# A minibinder interface on an ABC transporter substrate-binding protein

The binder covers a surface of helices, loops and strands on the substrate-binding protein of a bacterial ABC transporter, where aromatic and other nonpolar side chains lie among basic residues and exposed backbone. All structures and binding outcomes here are computed predictions, not experimental measurements.

Target sequence: MSDFKFDTQGFSRRGLLKATGYGSLAALAASAMGPMSFAFAAGKPIKTVREGYLTAACLGDMPLGALREGVPVGTDLELLKIIADRLELKLDVLTMGFPAVVEAVRSGRADWFGGNFAWNPMRSKILLLTDPVFYTGAYVIMRDSEPFDTAITVNDVKGRTIGAITGYFTIPDMKKIDGVKEVKLYDNTDSCLRDVRAGRLDFAVLDAPTIDYMILQDPSLKLKQIPMSYDEKFPSLTAKFEAIWGVHPQHQDLFDGINQGLRWLKATDQIKPVLAKYGIKNPDYLVPPTKDPRIGVDRDEQGNLIGPFKHQPRDFSQAFA

Starting binder, 63 residues: MLVEKILEAIYEKKDEEAKKKYEELKKIVGKEEAVKSLFKGITSPGLPVEGVTKEEIKRVLNV

The predicted pose of the binder on its target:
Amino acid sequence: MSDFKFDTQGFSRRGLLKATGYGSLAALAASAMGPMSFAFAAGKPIKTVREGYLTAACLGDMPLGALREGVPVGTDLELLKIIADRLELKLDVLTMGFPAVVEAVRSGRADWFGGNFAWNPMRSKILLLTDPVFYTGAYVIMRDSEPFDTAITVNDVKGRTIGAITGYFTIPDMKKIDGVKEVKLYDNTDSCLRDVRAGRLDFAVLDAPTIDYMILQDPSLKLKQIPMSYDEKFPSLTAKFEAIWGVHPQHQDLFDGINQGLRWLKATDQIKPVLAKYGIKNPDYLVPPTKDPRIGVDRDEQGNLIGPFKHQPRDFSQAFA
Amino acid sequence: MLVEKILEAIYEKKDEEAKKKYEELKKIVGKEEAVKSLFKGITSPGLPVEGVTKEEIKRVLNV
């Protein structure tokens, strides 16, 4: 695992194409995708696991990220590819199972993990975690004939049935819903959705991005899903989670490049069309919660990094101009 | 989120806190569903499970 710092030994001359000062390397990075690796943003190399590459660990699950005939596809890998190109890093994708994805980054075998990984305070103590890519929650699946449009409430479940896969973390809150007719547990997604379609089950909560992708792929399902309005008594059903990416905490320059790239993608409205390509079209996916759980943990109120991996961010603004 | 809080407590070696929350979870969903959700939680990207094993869950919660 090599170090990307400039010196006369291993990395002399890389990113030393000196038509300009260190600041203009970011402008070259924005335009250059060639194998020559002309520029490193902000004038110095970005430390990565494999020199010149961004090694991405992911679960290989659609719609979030997979390899299709060697090409990275899915929401998170396509967004990452855009950022990696601007950083002049070639994307190298490793697919593996959970929890190996997170461990690959922690151990320094991969640079990045993503694919609808939730922010939580435990992860923030061991990894550098990006700004959210999108916000997700427990969307409620129903027949598209149901009269609900943008949201459903906990009270709307009174007298109705609601389903989940056995072992889902949402089940305790479902069982606490006053007046719920039945909480039905299923072994798999297909049997649960079959019951919703047949009218044997009114509502279900599964994995929201996966279900939106399934609906995109098969409109004959005649299903929809929408969020449940926030209710602090039912946080697993109604709270929003931040879907984030993770980077090894000693790879601070890489984190800065990736996180500034995410901010650039948001500022230029590039996230929405990539999500929509995979059926993730509900505007709620891009609306933050009213209270951001990261404030005071790994971000301040201005969005600056705080906590154990606080550092002065390297400036990548020229890479994303 | 009881499942997340139980797993987090086990990770932080707060065994008595984990046991207390586990009793609360059992009252809501029953023992079998509680145990299943804890084992499923260590394979979920949404929970703080990167250092909690099935064996630790069994040992701490006596399951």

Initially, the binder's Met1 rests on target Phe169, Ser236 and Phe241, and its first helix meets target Met122 and Lys125. Its second helix lies against target Pro172, and its third against Thr166 and Gly167. The following loop reaches target Phe98 and Arg123. Each candidate edits the binder and is compared with the baseline, the best design so far.

## The first helix, third helix and following loop

Val3Ile/Pro48Gly gives a predicted gain. In the first helix, Val3 had no steady contact, whereas the larger isoleucine reaches target Phe169 and Pro172. In the loop, Pro48 lay against target Met122, while Gly48 makes a backbone hydrogen bond to target Asn120. Binder Lys40 and Ser44 also acquire hydrogen bonds, to target Thr166 and Arg123 respectively. Added nonpolar contact and a freer backbone may both contribute, and both edits enter the baseline.

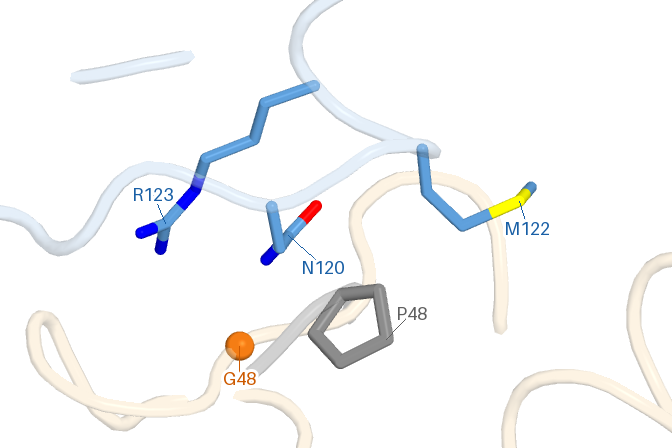
Pro48Gly beside target Asn120, Met122 and Arg123, with the old side chain gray, the new one orange and target residues blue. Dashes in these pictures mark polar contacts in a single prediction; some don't hold up in repeat predictions, and the text doesn't count them.

Lys40Met/Thr43Ile, both in the third helix, leaves predicted binding essentially unchanged. Methionine stays against target Gly167 but cannot make lysine's hydrogen bond to the Thr166 backbone. Thr43 rested on target Phe98, while isoleucine only grazes Phe98 and Pro99. A new contact between binder Ile28 and target Lys176 may offer some compensation. The baseline stands.

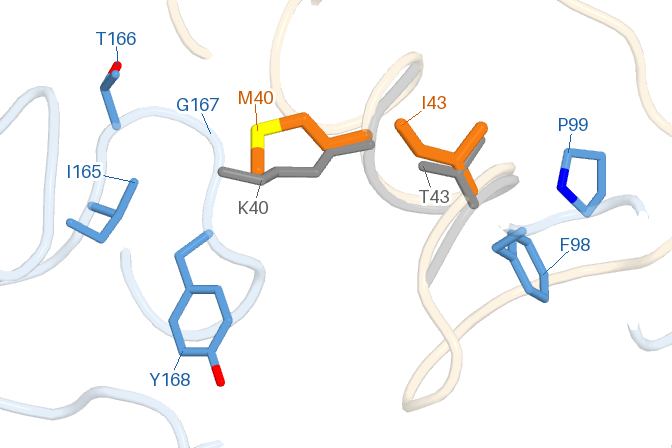
Lys40Met/Thr43Ile with target Phe98, Pro99, Thr166 and Gly167.

Ser37Met/Glu50Phe brings a predicted loss. In the third helix, Met37 extends serine's contact with target Gly167 to Phe169 and Pro172, but binder Ile3 loses those same partners, suggesting competition for space. In the loop, Phe50 touches target Val102, Glu103, Arg106 and Ile126 while forfeiting glutamate's salt bridge to Arg123. The wider contact apparently fails to repay these costs.

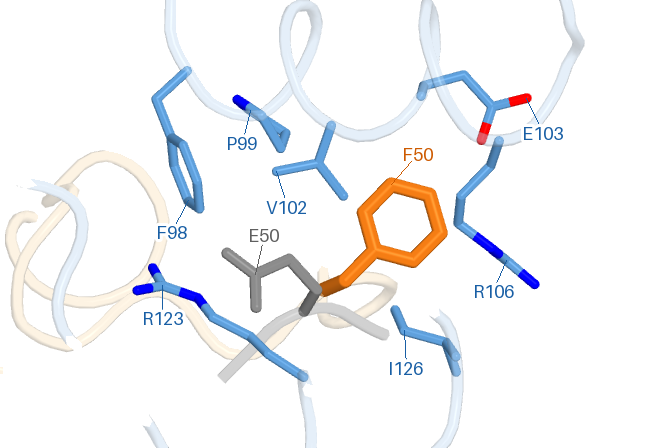
Glu50Phe among target Val102, Glu103, Arg106, Arg123 and Ile126.

## The helical face and its flanks

For Ile3Lys/Tyr11Trp/Ile28Val/Glu33Arg, the predicted loss is large. The candidate cannot be placed confidently, so only the former contacts are informative. Binder Ile3 met target Phe169 and Pro172, Tyr11 met Met122, and Ile28 met Pro172. Binder Glu33 hydrogen-bonded to target Thr166 and the Gly167 backbone. Putting charge on a nonpolar patch and replacing a hydrogen-bond acceptor with a donor are both plausible liabilities.

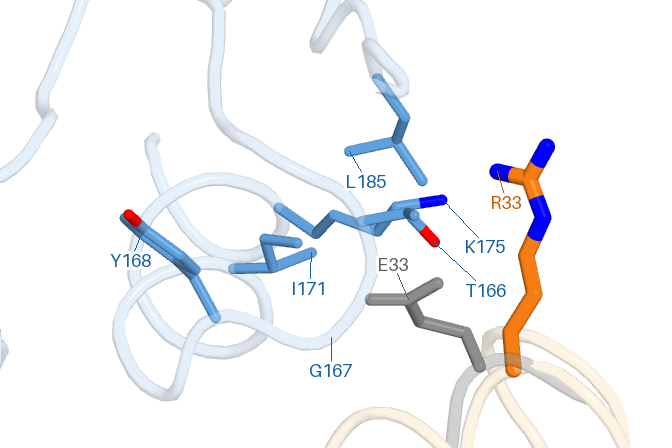
Glu33Arg, laid onto the earlier design's pose, near target Thr166, Gly167, Tyr168 and Lys175.

Met1Ile/Leu25Phe yields a predicted loss. At the binder's N-terminus, methionine spanned target Phe169, Pro235, Ser236 and Phe241; the shorter, branched isoleucine retains only Phe169 and Ser236. In the second helix, Phe25 touches target Pro172 as leucine did, but binder Ile3 loses that contact. Reduced nonpolar coverage may outweigh a new hydrogen bond from binder Ser37 to the target's Gly167 backbone.

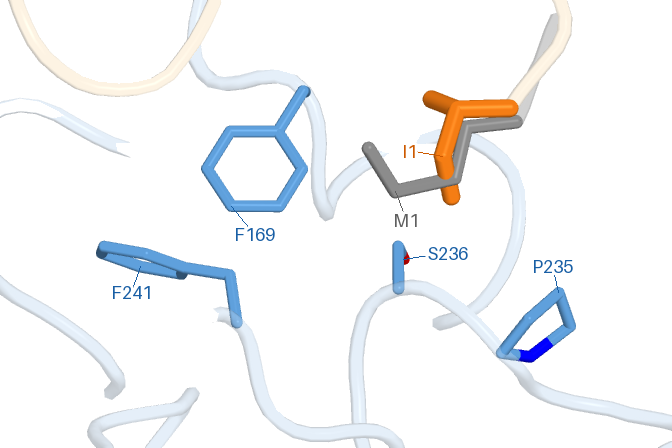
Met1Ile against target Phe169, Pro235, Ser236 and Phe241.

With Ile3Leu/Glu4Met/Glu33Lys/Glu50Leu comes a large predicted loss, and the binder's placement is uncertain. Binder Glu4 only brushed target Asn120, but Ile3 covered Phe169 and Pro172. Lysine cannot accept hydrogen bonds as Glu33 could at target Thr166 and Gly167, and leucine cannot reproduce the salt bridge from Glu50 to target Arg123. Removing both carboxylates is a likely cause, though no edit is isolated.

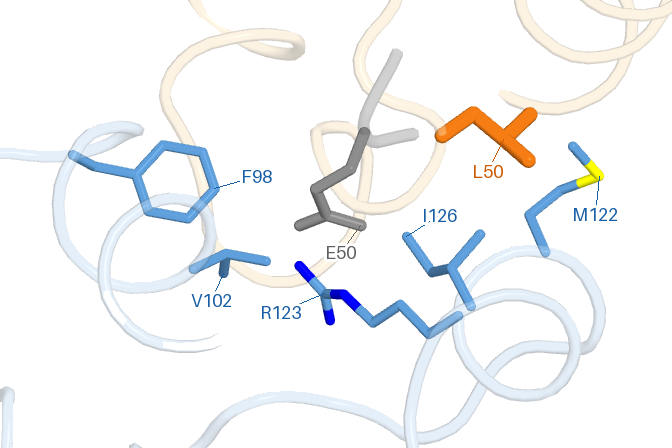
Glu50Leu, superimposed on the earlier design's pose, near target Val102, Arg123 and Ile126.

Tyr11Trp/Glu33Arg also produces a large predicted loss, again without a reliable pose. This pair therefore suffices without the edits at positions 3 and 28 that accompanied it earlier. Tryptophan may be too bulky where tyrosine lay on target Met122. Arginine may suit the Thr166 and Gly167 site poorly, since every candidate with a positive charge at binder position 33 fares badly.

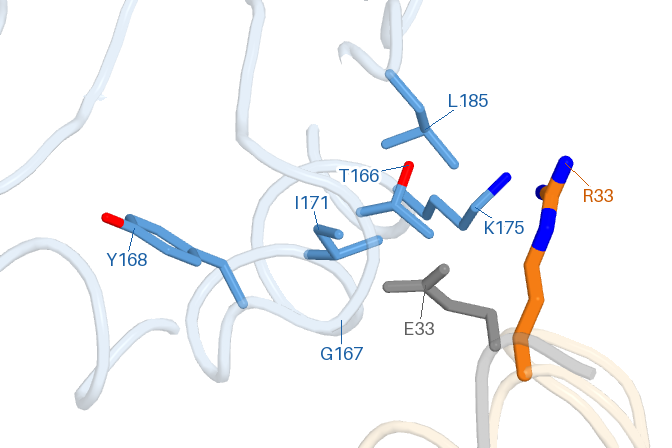
Glu33Arg beside target Thr166, Gly167, Ile171 and Lys175.

A large predicted loss follows Leu25Arg/Lys40Gln. Arg25 still touches target Pro172, and Gln40 preserves lysine's contact with Gly167 and hydrogen bond to the Thr166 backbone. Elsewhere, binder Ile3 leaves target Pro172 and binder Glu33 loses its hydrogen bond to Thr166. A charge beside the nonpolar proline may be unfavorable, but the contacts explain little of so steep a drop.

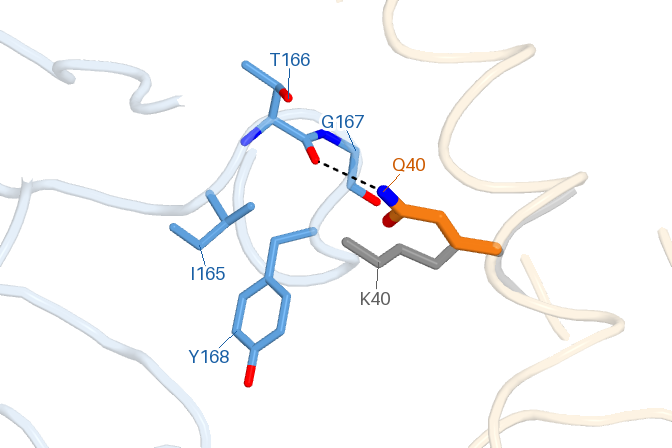
Lys40Gln alongside target Ile165, Thr166, Gly167 and Tyr168.

## The loop and the N-terminal contacts

Tyr11Thr/Thr43Tyr/Leu47Phe/Glu50Arg results in a large predicted loss. Thr11 keeps contact with target Met122, Tyr43 adds Pro99 to Phe98, and Phe47 adds Phe241 to Phe169. Arg50, however, touches only target Ile126, giving up Val102 and the salt bridge to Arg123. Backbone hydrogen bonds from binder Ser44 to target Arg123 and from binder Pro45 to target Ala118 also disappear. Charge repulsion and added bulk may together unsettle the loop.

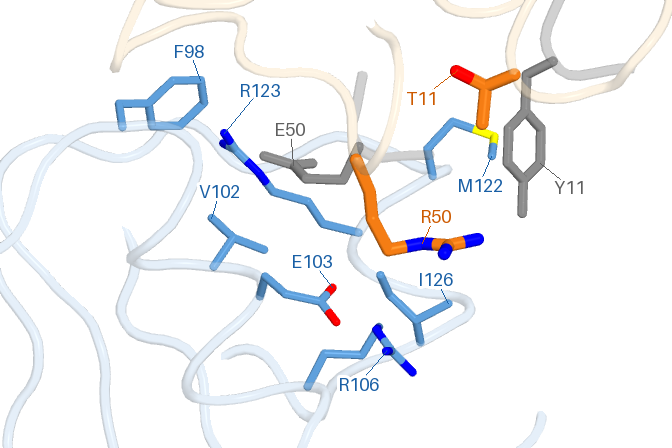
Glu50Arg and Tyr11Thr with target Val102, Met122, Arg123 and Ile126.

Met1Ser/Ile28Glu registers a predicted loss. Serine merely skims target Phe169, vacating the patch that methionine covered. In the second helix, isoleucine sat against target Pro172, whereas glutamate makes only marginal contact with Pro172 and Lys175. Binder Leu25 also leaves the proline, and binder Lys40 and Ser44 lose their hydrogen bonds to the target. Both sites seem to prefer nonpolar side chains.

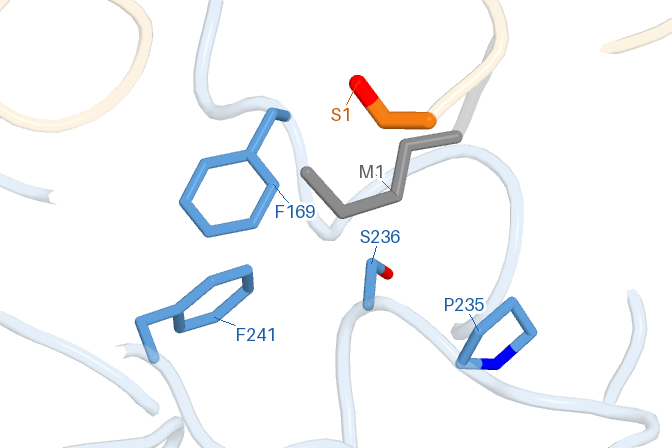
Met1Ser near target Phe169, Pro235, Ser236 and Phe241.

The outcome of Met1Ser/Tyr11Leu/Gly48Tyr/Glu50Asp is a predicted loss as well. Leu11 still meets target Met122, and Tyr48 keeps the backbone hydrogen bond to Asn120, so that bond does not require glycine. Asp50 preserves the salt bridge to target Arg123 but no longer reaches Val102, and binder Ser44 loses its bond to Arg123. Ser1 again covers little, making it a suspect common to both serine candidates.

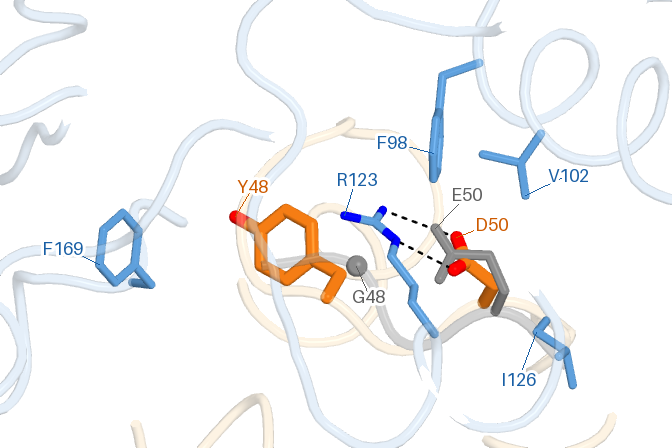
Glu50Asp and Gly48Tyr with target Phe98, Val102, Arg123 and Phe169.

## The Phe98 and Phe169 region

Ser37Arg/Thr43Leu incurs a large predicted loss and leaves no dependable pose. In the baseline, these small third-helix residues lie against target Gly167 and Phe98, respectively. Larger side chains may crowd that close approach, although the new contacts are unknown.

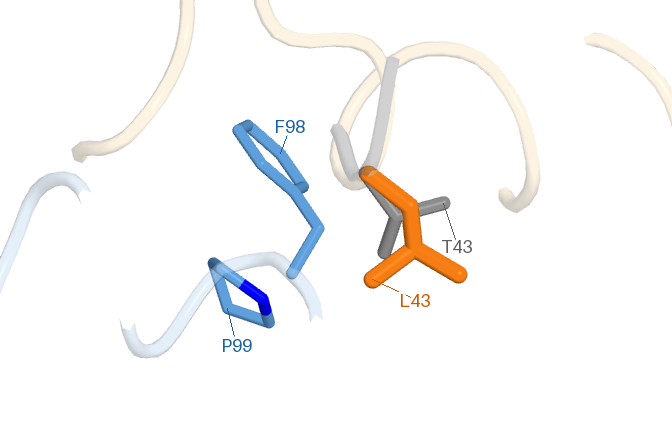
Thr43Leu, overlaid on the earlier design's pose, beside target Phe98 and Pro99.

Thr43Asn/Gly46Ile delivers a predicted gain. Asparagine keeps threonine's contact with target Phe98. In the loop, Gly46 only brushed target Asn116 and Ala118, whereas isoleucine settles against Ala118, Phe169 and Phe241. Filling this nonpolar space is the likelier explanation, though the edits are not tested separately. Both join the baseline.

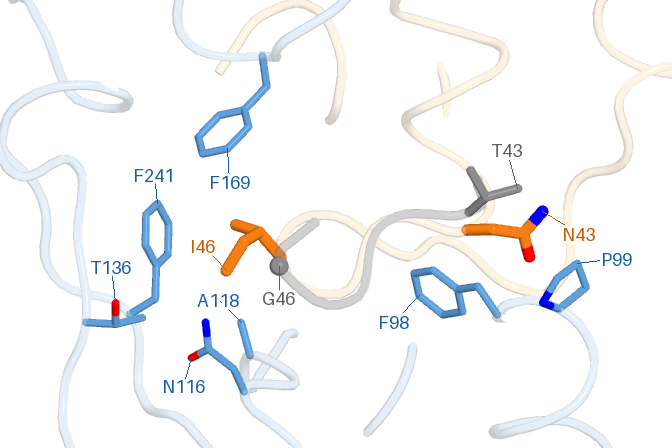
Gly46Ile/Thr43Asn among target Phe98, Ala118, Phe169 and Phe241.

Leu2Ile/Glu4Leu/Pro45Thr/Leu47Val makes a predicted gain over that baseline. In the first helix, Ile2 reaches target Pro172 where leucine had no steady contact, although binder Ile3 relinquishes it. Leu4 rests on target Asn120, which glutamate scarcely touched. In the loop, Thr45 retains proline's contacts with target Phe98 and Phe117 and its backbone bonds to Ala118 and Arg123, while its hydroxyl adds a hydrogen bond to the Asn116 backbone. Val47 maintains contact with target Phe169. The benefit cannot be assigned to one edit, and all are carried forward.

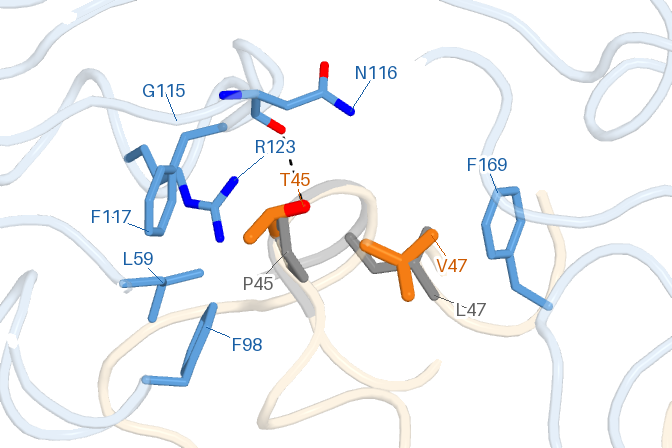
Pro45Thr/Leu47Val with target Phe98, Asn116, Phe117, Arg123 and Phe169.

## The Met122 and Arg123 edge

Glu8Arg/Glu50Lys ends in a large predicted loss, with the pose unresolved. Binder Glu8, in the first helix, lay on target Met122. Binder Glu50 touched target Val102 and Ile126 and formed the salt bridge to Arg123. Reversing both charges near the target's Arg123 and Lys125 plausibly introduces repulsion, and the baseline is retained.

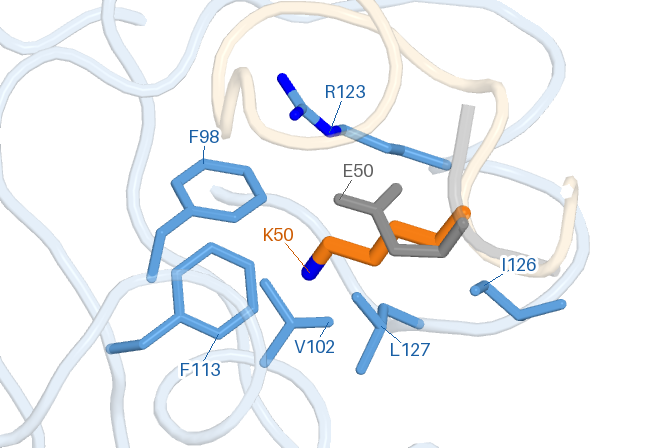
Glu50Lys, placed on the earlier design's pose, near target Val102, Arg123 and Ile126.

## The interface as a whole

The best design carries Leu2Ile/Val3Ile/Glu4Leu/Thr43Asn/Pro45Thr/Gly46Ile/Leu47Val/Pro48Gly. It shows a large predicted gain over the start, with a confidently modelled interface.

Final binder: MIILKILEAIYEKKDEEAKKKYEELKKIVGKEEAVKSLFKGINSTIVGVEGVTKEEIKRVLNV

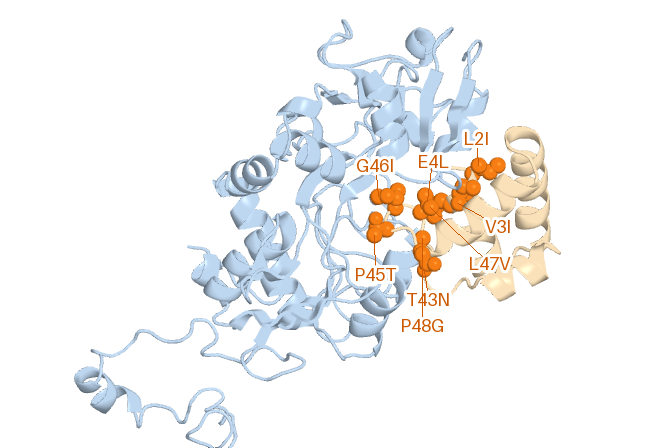
The final complex, with the target pale blue, the binder pale orange and side chains that differ from the start as orange spheres.

Since every candidate combines edits, preferences at single positions remain inferences. The predictions favor nonpolar coverage of target Phe169, Phe241 and Pro172, using a long methionine at binder position 1 and aliphatic residues at 2, 3, 25, 28, 46 and 47. Against target Met122, they keep binder Glu8 and Tyr11.

They also favor glutamate at binder position 33, hydrogen-bonding to target Thr166 and Gly167, and at 50, pairing with Arg123. Binder Glu12 pairs with target Lys125 but is never varied. The loop from 44 to 48 supplies backbone hydrogen bonds to target Ala118, Asn120 and Arg123, supplemented by the Thr45 hydroxyl, while small polar residues suit binder positions 37 and 43.

The changes to avoid, on these predictions, are positive charge at 33 or 50, a shorter side chain at 1, charged residues facing target Pro172, and bulk at 37.